Client: My target is an alpha/beta hydrolase family protein from Pseudomonadota, possibly a single domain of it.

Its sequence is: MGGLGIQQALADAPARVQALVGVTPVPADGFAFDDAGWAFFSSAARDAAVRRAILDLTTGNRLTGVWLDAMVKSSLTHSDVEAFDAYLTAWAKTSIVERIQGQTLPVLVVAGEHDGAVSVETCKTTWLQHYPNARLEVMANAGHYPMDETPVALATVIEKFLREAVAA

My starting binder is a nanobody: EVQLLESGGGLVQPGGSLRLSCAASGRTISNYYTAWFRQAPGKERELVSEINFFGGIVYADSVKGRFTISRDNSKNTLYLQMNSLKPEDTAVYYCNARRYYRGRRYPYWGQGTLVTVSS

A model of the two together, with the target as the first chain:
């Protein structure tokens, strides 16, 4: 979930950034959570079953148990509880929308058709409103992790956008 | 199958408040995308607010700070609290729930409830 971090970098040094690509990007406002959703998400730091459920739901309940188990194992291997909690808090509660609204650079937003965390509607309401030159690509057969679900299609879309943005 | 029934619309003065309710039946909507959309006369339907599968909430910029979406899982009901209403909030408000299952999207819509903000 790098969408917030990319926007933070843009807000800090806008003259150095020529284009943005957001893959299933969290809005610059983050998310507000209801109490049940926050409790569920925050428990994932210490609960592999909750991490697995998040992966399954964010990919539309479409992927095999083997895939989910591999992703859970990778997640536990590459993050600790304190880092996970800190990242989740930053992801959910940080807002920089007032600092970045109106930037005119080319932006590509890639949304997964089956994304359980960041919908197409969310992308339209946030990213496409904040960036006047943003484009939306909806990736068929992908959820929240198109880099793992449809990597070739994702690379194709990104490469086309970057060629167009650089050539302009 | 999910059936959605909105209520709570009406006529209100600018600066007033209304609370919309959307009662769901058929299935529990706690793990659905649930949302309020609105459509003003002559305009396209637009997202007002939504709750994702995990309870993450997004608002349109035009309503942020004034509207609050919530979901009561025990009543299978979605709410929209609308404060500081403006004439530009006049629209038909629609409840929406979306479920994804085995690569298919199952959207459900209510009939809509009219909100009029006028002196």
């Amino acid at each position: 979930m790098g969408g917030l971090g990319i926007q933070q970098a843009l807000a800090d040094a806008p003259a150095r950034v020529q284009a943005l690509v957001g893959v299933t990007p969290v809005p610059a406002d983050g998310f507000a959570f209801d109490d049940a959703g926050w409790a569920f998400f925050s428990s994932a730091a210490r609960d592999a079953a909750v991490r697995r459920a998040i992966l399954d739901l964010t990919t539309g309940n479409r992927l095999t148990g083997v895939w989910l188990d591999a992703m859970v194992k990778s997640s536990l291997t590459h993050s600790d509880v304190e880092a996970f909690d800190a990242y989740l808090t930053a992801w959910a509660k940080t807002s920089i929308v007032e600092r970045i609204q109106g930037q005119t650079l080319p932006v590509l937003v890639v949304a997964g058709e089956h994304d359980g965390a960041v919908s197409v509607e969310t992308c339209k309401t946030t990213w496409l409103q904040h960036y006047p030159n943003a484009r939306l690509e909806v990736m068929a057969n992908a959820g929240h992790y198109p880099m793992d679900e449809t990597p070739v299609a994702l690379a194709t879309v990104i490469e086309k956008f970057l060629r167009e943005a650089v050539a302009a | 199958e999910v059936q959605l029934l909105e209520s709570g619309g009406g006529l209100v003065q600018p600066g007033g408040s209304l609370r919309l309710s959307c009662a769901a039946s058929g299935r529990t909507i706690s793990n659905y995308y649930t949302a309020w959309f609105r459509q003003a006369p002559g305009k396209e339907r637009e997202l007002v607010s939504e709750i994702n599968f995990f309870g993450g909430i997004v608002y349109a910029d035009s309503v942020k700070g004034r509207f609050t979406i919530s979901r009561d899982n025990s009543k299978n009901t979605l709410y929209l609290q609308m404060n500081s209403l403006k004439p530009e909030d006049t629209a038909v408000y629609y409840c929406n729930a979306r479920r994804y299952y085995r690569g298919r999207r199952y959207p459900y819509w209510g009939q809509g409830t009219l909100v009029t903000v006028s002196s």

Where does it sit?

Consultant: On a patch of helices and loops that includes the target's Asp115 to Ser119 loop stretch, the acidic Glu121, and hydrophobic residues such as Phe33 and Phe41. Numbering runs sequentially along each chain, with no antibody scheme. All structures and binding outcomes here are computed predictions, with no affinity measurements behind them.

Client: The binder's Asn52, in CDR2, rests against target Ala117 and hydrogen-bonds to its backbone. Would p.Asn52Thr strengthen the binder's grip?

Consultant: No, it weakens the predicted grip. This design has no reliable pose, so its contacts can't be read. Threonine, shorter and branched, may not reach that backbone.

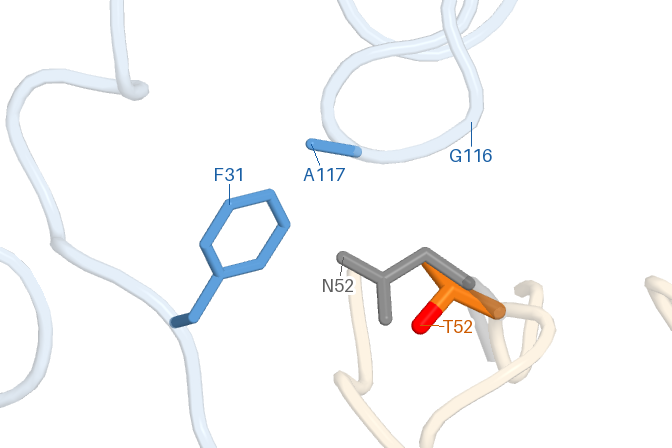
Replacement p.Asn52Thr, with the old side chain gray, the new one orange, and target Phe31, Gly116 and Ala117 blue. These views use one predicted model apiece and draw its polar contacts as dashes; the discussion ignores those that don't recur across predictions.

Client: Gly56 in CDR2 only grazes target Phe31, Ala32 and Phe33. Does p.Gly56Met weaken or strengthen the association?

Consultant: It strengthens the modelled association, giving the best design so far. Methionine nestles against target Phe31, Phe33, Phe41 and Trp91. Its flexible, nonpolar side chain probably fills aromatic-lined space that glycine leaves empty.

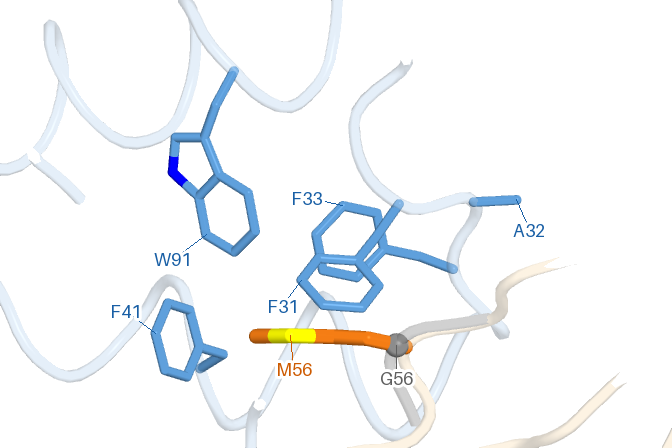
Replacement p.Gly56Met beside target Phe31, Phe33, Phe41 and Trp91.

Client: With Met56 kept, its neighbour Ile57 lies against target Ala32, their backbones hydrogen-bonded. Tell me whether p.Ile57Leu raises binding.

Consultant: It doesn't; predicted binding falls. Leucine keeps both interactions and also reaches target Phe33, so the contacts don't explain the drop. Isoleucine's branching near the backbone may support the local conformation better.

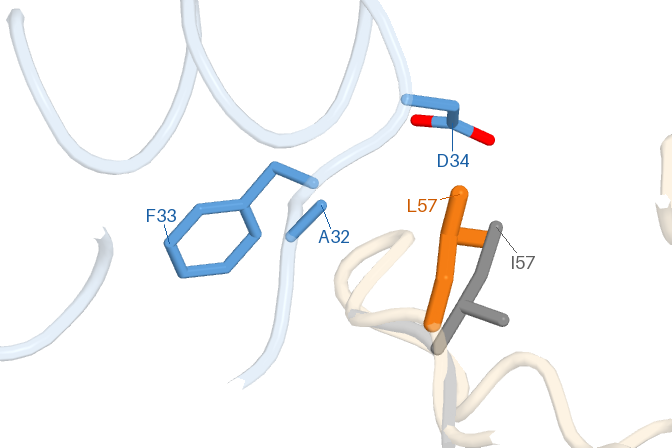
Replacement p.Ile57Leu beside target Ala32, Phe33 and Asp34.

Client: Ser30 in CDR1 has no lasting contact with the target. Is p.Ser30Thr harmful or helpful to the complex?

Consultant: Neither; it is predicted to be roughly neutral, so serine stays. Threonine makes no lasting contact either, presumably leaving its extra methyl group little to do.

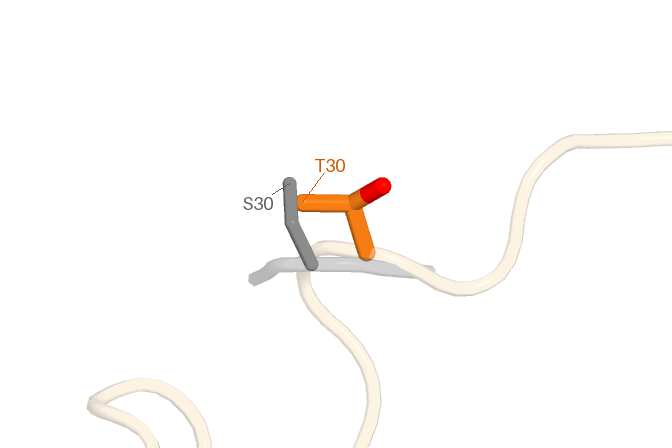
Replacement p.Ser30Thr, with no target residue near enough to show.

Client: Tyr33 in CDR1 hydrogen-bonds to the target backbone from Asp115 through Ser119 and presses against Asp115, Gly116 and Ser119. How would p.Tyr33Gln change engagement?

Consultant: It weakens predicted engagement. Glutamine merely brushes those three residues, and the hydrogen bonds disappear. Although polar, it probably lacks the reach and rigid face this loop needs.

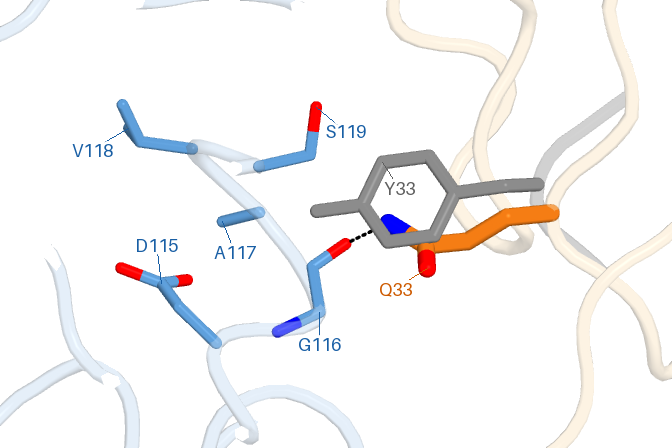
Replacement p.Tyr33Gln beside target Asp115 through Ser119.

Client: Gly103 in CDR3 skims target Arg62 and His114. Would p.Gly103Leu strengthen the grip?

Consultant: No, predicted binding stays about where it was, and glycine remains. Leucine only skims those residues and target Asn141, while the backbone of binder Arg102 gains a hydrogen bond to target His114. The added bulk apparently finds no pocket.

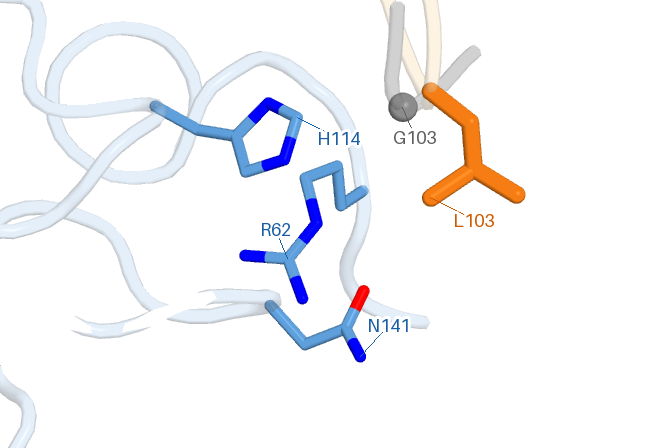
Replacement p.Gly103Leu near target Arg62, His114 and Asn141.

Client: Return to binder Tyr33, bonded along the target's Asp115 to Ser119 backbone. Does p.Tyr33Asn weaken or strengthen the association?

Consultant: It weakens it, by prediction. Asparagine bonds only to the backbone of target Gly116, probably being too short to span the loop. Binder Tyr100 gains contact with Gly116, but binder Met56 loses target Phe41 and Trp91.

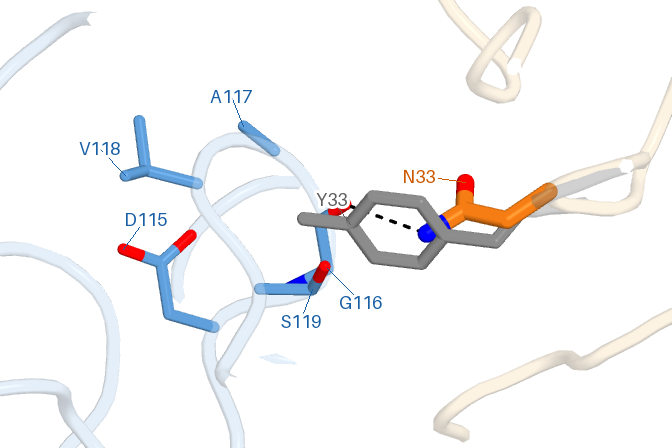
Replacement p.Tyr33Asn with target Asp115 through Ser119.

Client: Tyr100 in CDR3 leans on target His114. Does p.Tyr100Gln raise binding?

Consultant: It doesn't; it lowers computed binding. Glutamine instead meets target Gly60 and hydrogen-bonds to Asn61 and the Leu57 backbone. Binder Gly103 and Arg105 gain hydrogen bonds, while Tyr33 loses its bond to target Val118. The new polar contacts apparently don't make up for an aromatic ring against His114.

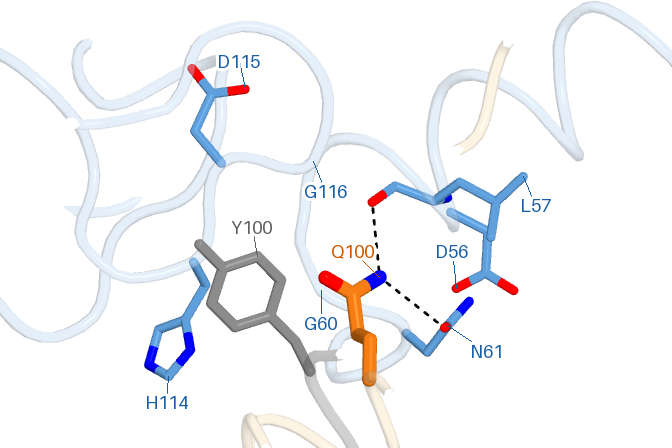
Replacement p.Tyr100Gln among target Leu57, Gly60, Asn61 and His114.

Client: Suppose a different ring replaces binder Tyr33 along the target's Asp115 to Ser119 loop. Is p.Tyr33His harmful or helpful?

Consultant: Very harmful, the prediction says. Histidine keeps packing and backbone bonding only at target Gly116, and binder Asp61 loses its hydrogen bond to target His130. The smaller ring probably cannot put a polar group where tyrosine puts its hydroxyl.

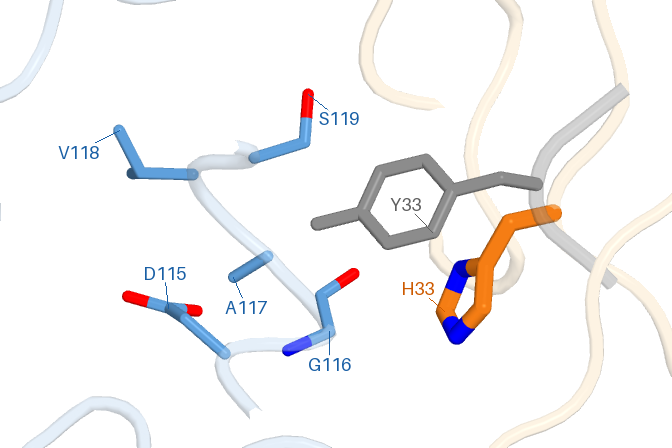
Replacement p.Tyr33His beside target Asp115 through Ser119.

Client: In the best design so far, Arg98 in CDR3 forms a salt bridge with target Glu121. How would p.Arg98Asp change engagement?

Consultant: It greatly strengthens predicted engagement, making this the best design so far. Aspartate itself has no stable target contact. However, binder Arg99 now hydrogen-bonds to target Asn61, Tyr100 bonds to target Glu113, and Tyr33 settles against target Ala117, although binder Asp61 loses target His130. The benefit may be indirect, with CDR3 adopting an arrangement worth more than the salt bridge.

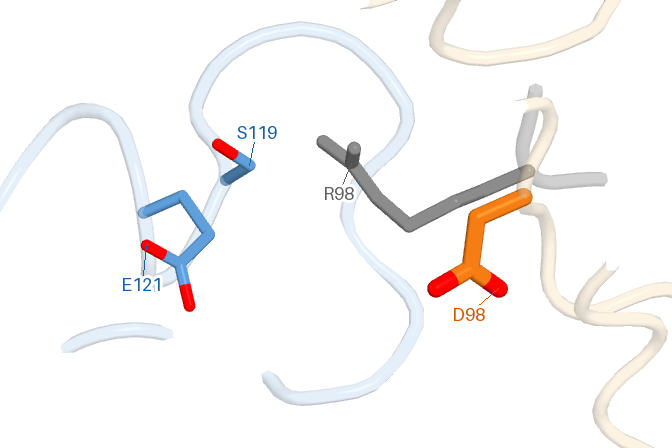
Replacement p.Arg98Asp near target Ser119 and Glu121.

Client: The binder now carries Met56 and Asp98, and Ile57 still has its packing and backbone bond with target Ala32. Would p.Ile57Leu strengthen the grip here?

Consultant: No, the predicted grip weakens sharply. Leucine again keeps Ala32 and adds target Phe33, but binder Met56 loses target Phe41 and Trp91, and Phe53 loses its backbone bond to target Gly116. The altered branching may unsettle neighbouring CDR2 residues.

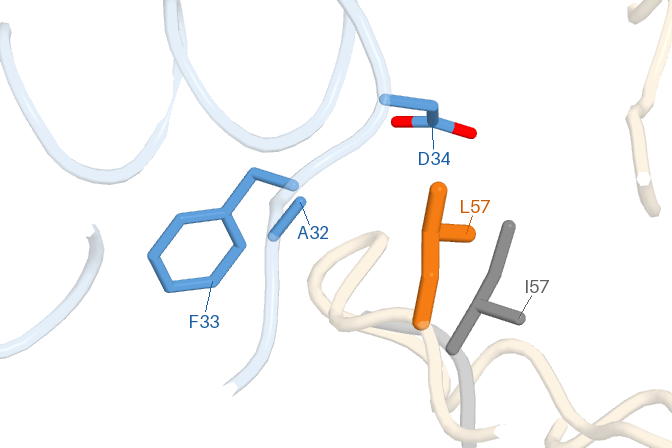
Replacement p.Ile57Leu with target Ala32, Phe33 and Asp34.

Client: Phe53 in CDR2 touches target Leu57 and Gly116, sharing a backbone hydrogen bond with the latter. Does p.Phe53Leu weaken or strengthen the association?

Consultant: Neither, in the model, so phenylalanine stays. Leucine loses Leu57 but keeps both Gly116 interactions, which may matter more than the ring. Binder Tyr33 loses its packing with target Ala117, perhaps offset by Phe54 reaching target Gly116 and Asp61 regaining target His130.

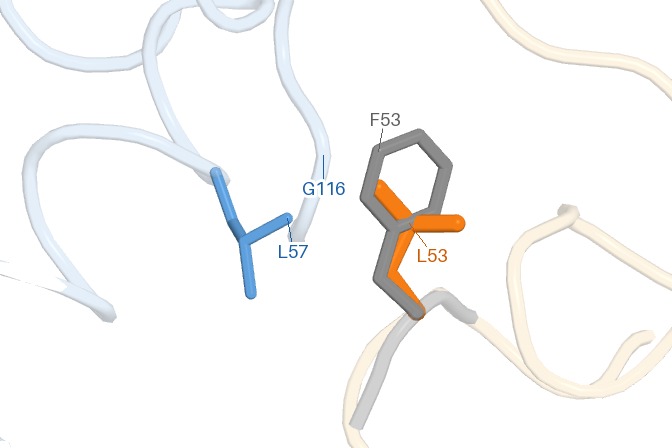
Replacement p.Phe53Leu beside target Leu57 and Gly116.

Client: Binder Tyr100 now lies against target Glu113 and His114, hydrogen-bonding to Glu113. Tell me whether p.Tyr100Leu raises binding.

Consultant: It doesn't; predicted binding drops steeply. Leucine sits against target Gly60 and Asn61 instead. Binder Arg99 and Tyr101 lose their hold on Asn61, and Tyr33 its packing with target Ala117, though Asp61 regains target His130. Hydrophobic bulk seems a poor substitute for a ring and hydroxyl.

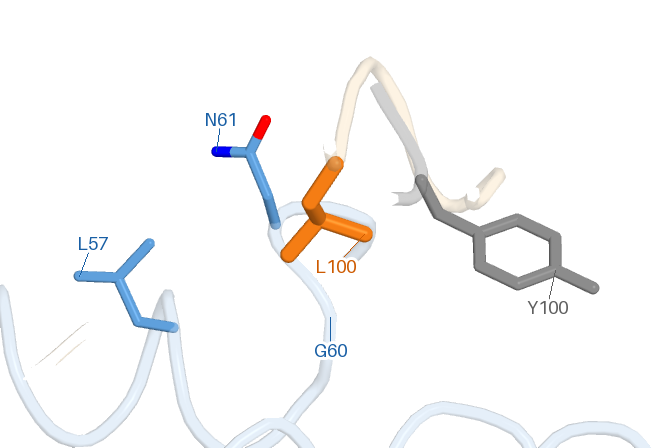
Replacement p.Tyr100Leu near target Leu57, Gly60 and Asn61, with the old binder overlaid on the new pose.

Client: Binder Tyr33 still bonds along the target's Asp115 to Ser119 backbone, and now presses on Ala117 too. Is p.Tyr33Glu harmful or helpful?

Consultant: It is predicted to be very harmful. Glutamate scarcely reaches target Gly116 and Ser119. Binder Asn52, Phe53 and Arg99 also lose interactions, despite gains at Ile57 and Asp61. A carboxylate cannot donate hydrogen bonds to backbone carbonyls, and target Asp115 may repel it.

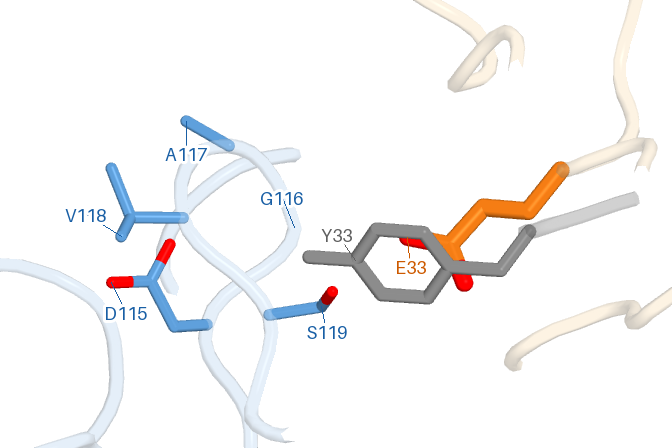
Replacement p.Tyr33Glu with target Asp115 through Ser119.

Client: Consider binder Tyr100 again, against target Glu113 and His114. How would p.Tyr100Arg change engagement?

Consultant: It greatly weakens modelled engagement. Arginine makes only glancing contact with target Asn61, Ser119 and Glu121, forming no salt bridge. CDR2 gains contacts, but binder Tyr33 loses target Asp115 and its bond to Ala117. Tyrosine's shape probably matters more here than a complementary charge.

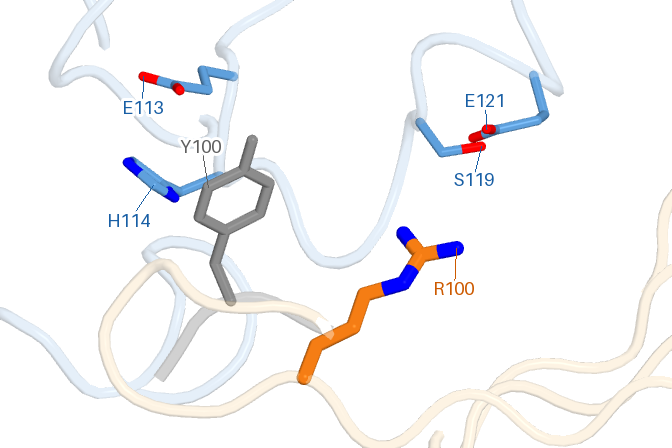
Replacement p.Tyr100Arg near target Glu113, His114, Ser119 and Glu121.

Client: Asn31 in CDR1 rests on target Leu57. Would p.Asn31Ser strengthen the grip?

Consultant: No, the predicted grip is much weaker. Serine makes no sustained contact. Binder Tyr33 and Asn52 lose packing with target Asp115 and Ala117 respectively, and Phe53 loses its backbone bond to target Gly116. Asparagine may brace these residues against the target loop.

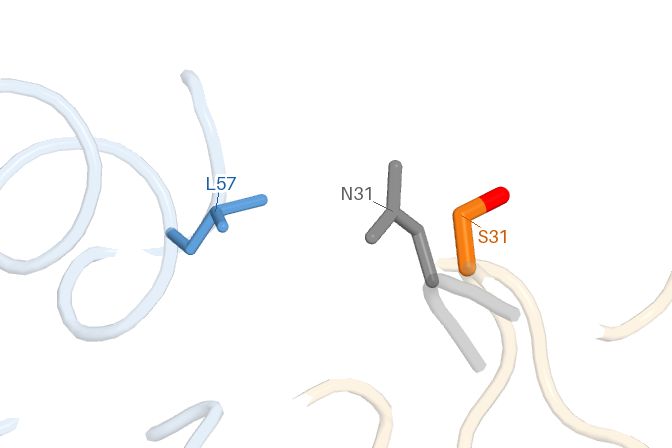
Replacement p.Asn31Ser beside target Leu57.

Client: Which design is best overall?

Consultant: The one combining p.Gly56Met and p.Arg98Asp. It is predicted to bind far better than the starting nanobody, with moderate confidence in the modelled interface.

Its sequence is: EVQLLESGGGLVQPGGSLRLSCAASGRTISNYYTAWFRQAPGKERELVSEINFFGMIVYADSVKGRFTISRDNSKNTLYLQMNSLKPEDTAVYYCNADRYYRGRRYPYWGQGTLVTVSS

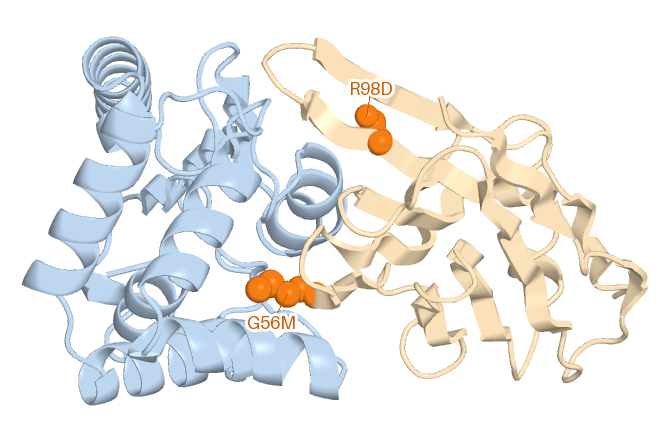
The final complex, with the target pale blue, the binder pale orange, and the side chains from p.Gly56Met and p.Arg98Asp as orange spheres.

Client: So what does this target want from a binder?

Consultant: The predictions favor tyrosine at binder position 33, bonding along the target's Asp115 to Ser119 backbone, supported by asparagines at 31 and 52. They favor hydrophobic side chains in CDR2, with Phe54 and Met56 against the target's aromatic patch and isoleucine at 57. In CDR3, they favor tyrosine at 100, against target Glu113 and His114, and aspartate over arginine at 98, apparently for its effect on neighbours. Binder Glu50 also hydrogen-bonds to target Ser119 and Thr122, and Lys64 pairs with target Asp29, but like Phe54, neither is tested by a replacement.

The predictions argue against trading either tyrosine for the smaller, aliphatic or charged residues tried, shortening those asparagines, or putting leucine at 57. The replacements at binder positions 30, 53 and 103 are tolerated without benefit. Avoid judging a residue by its own contacts alone: here an added contact can accompany weaker predicted binding, and a lost salt bridge a large predicted gain.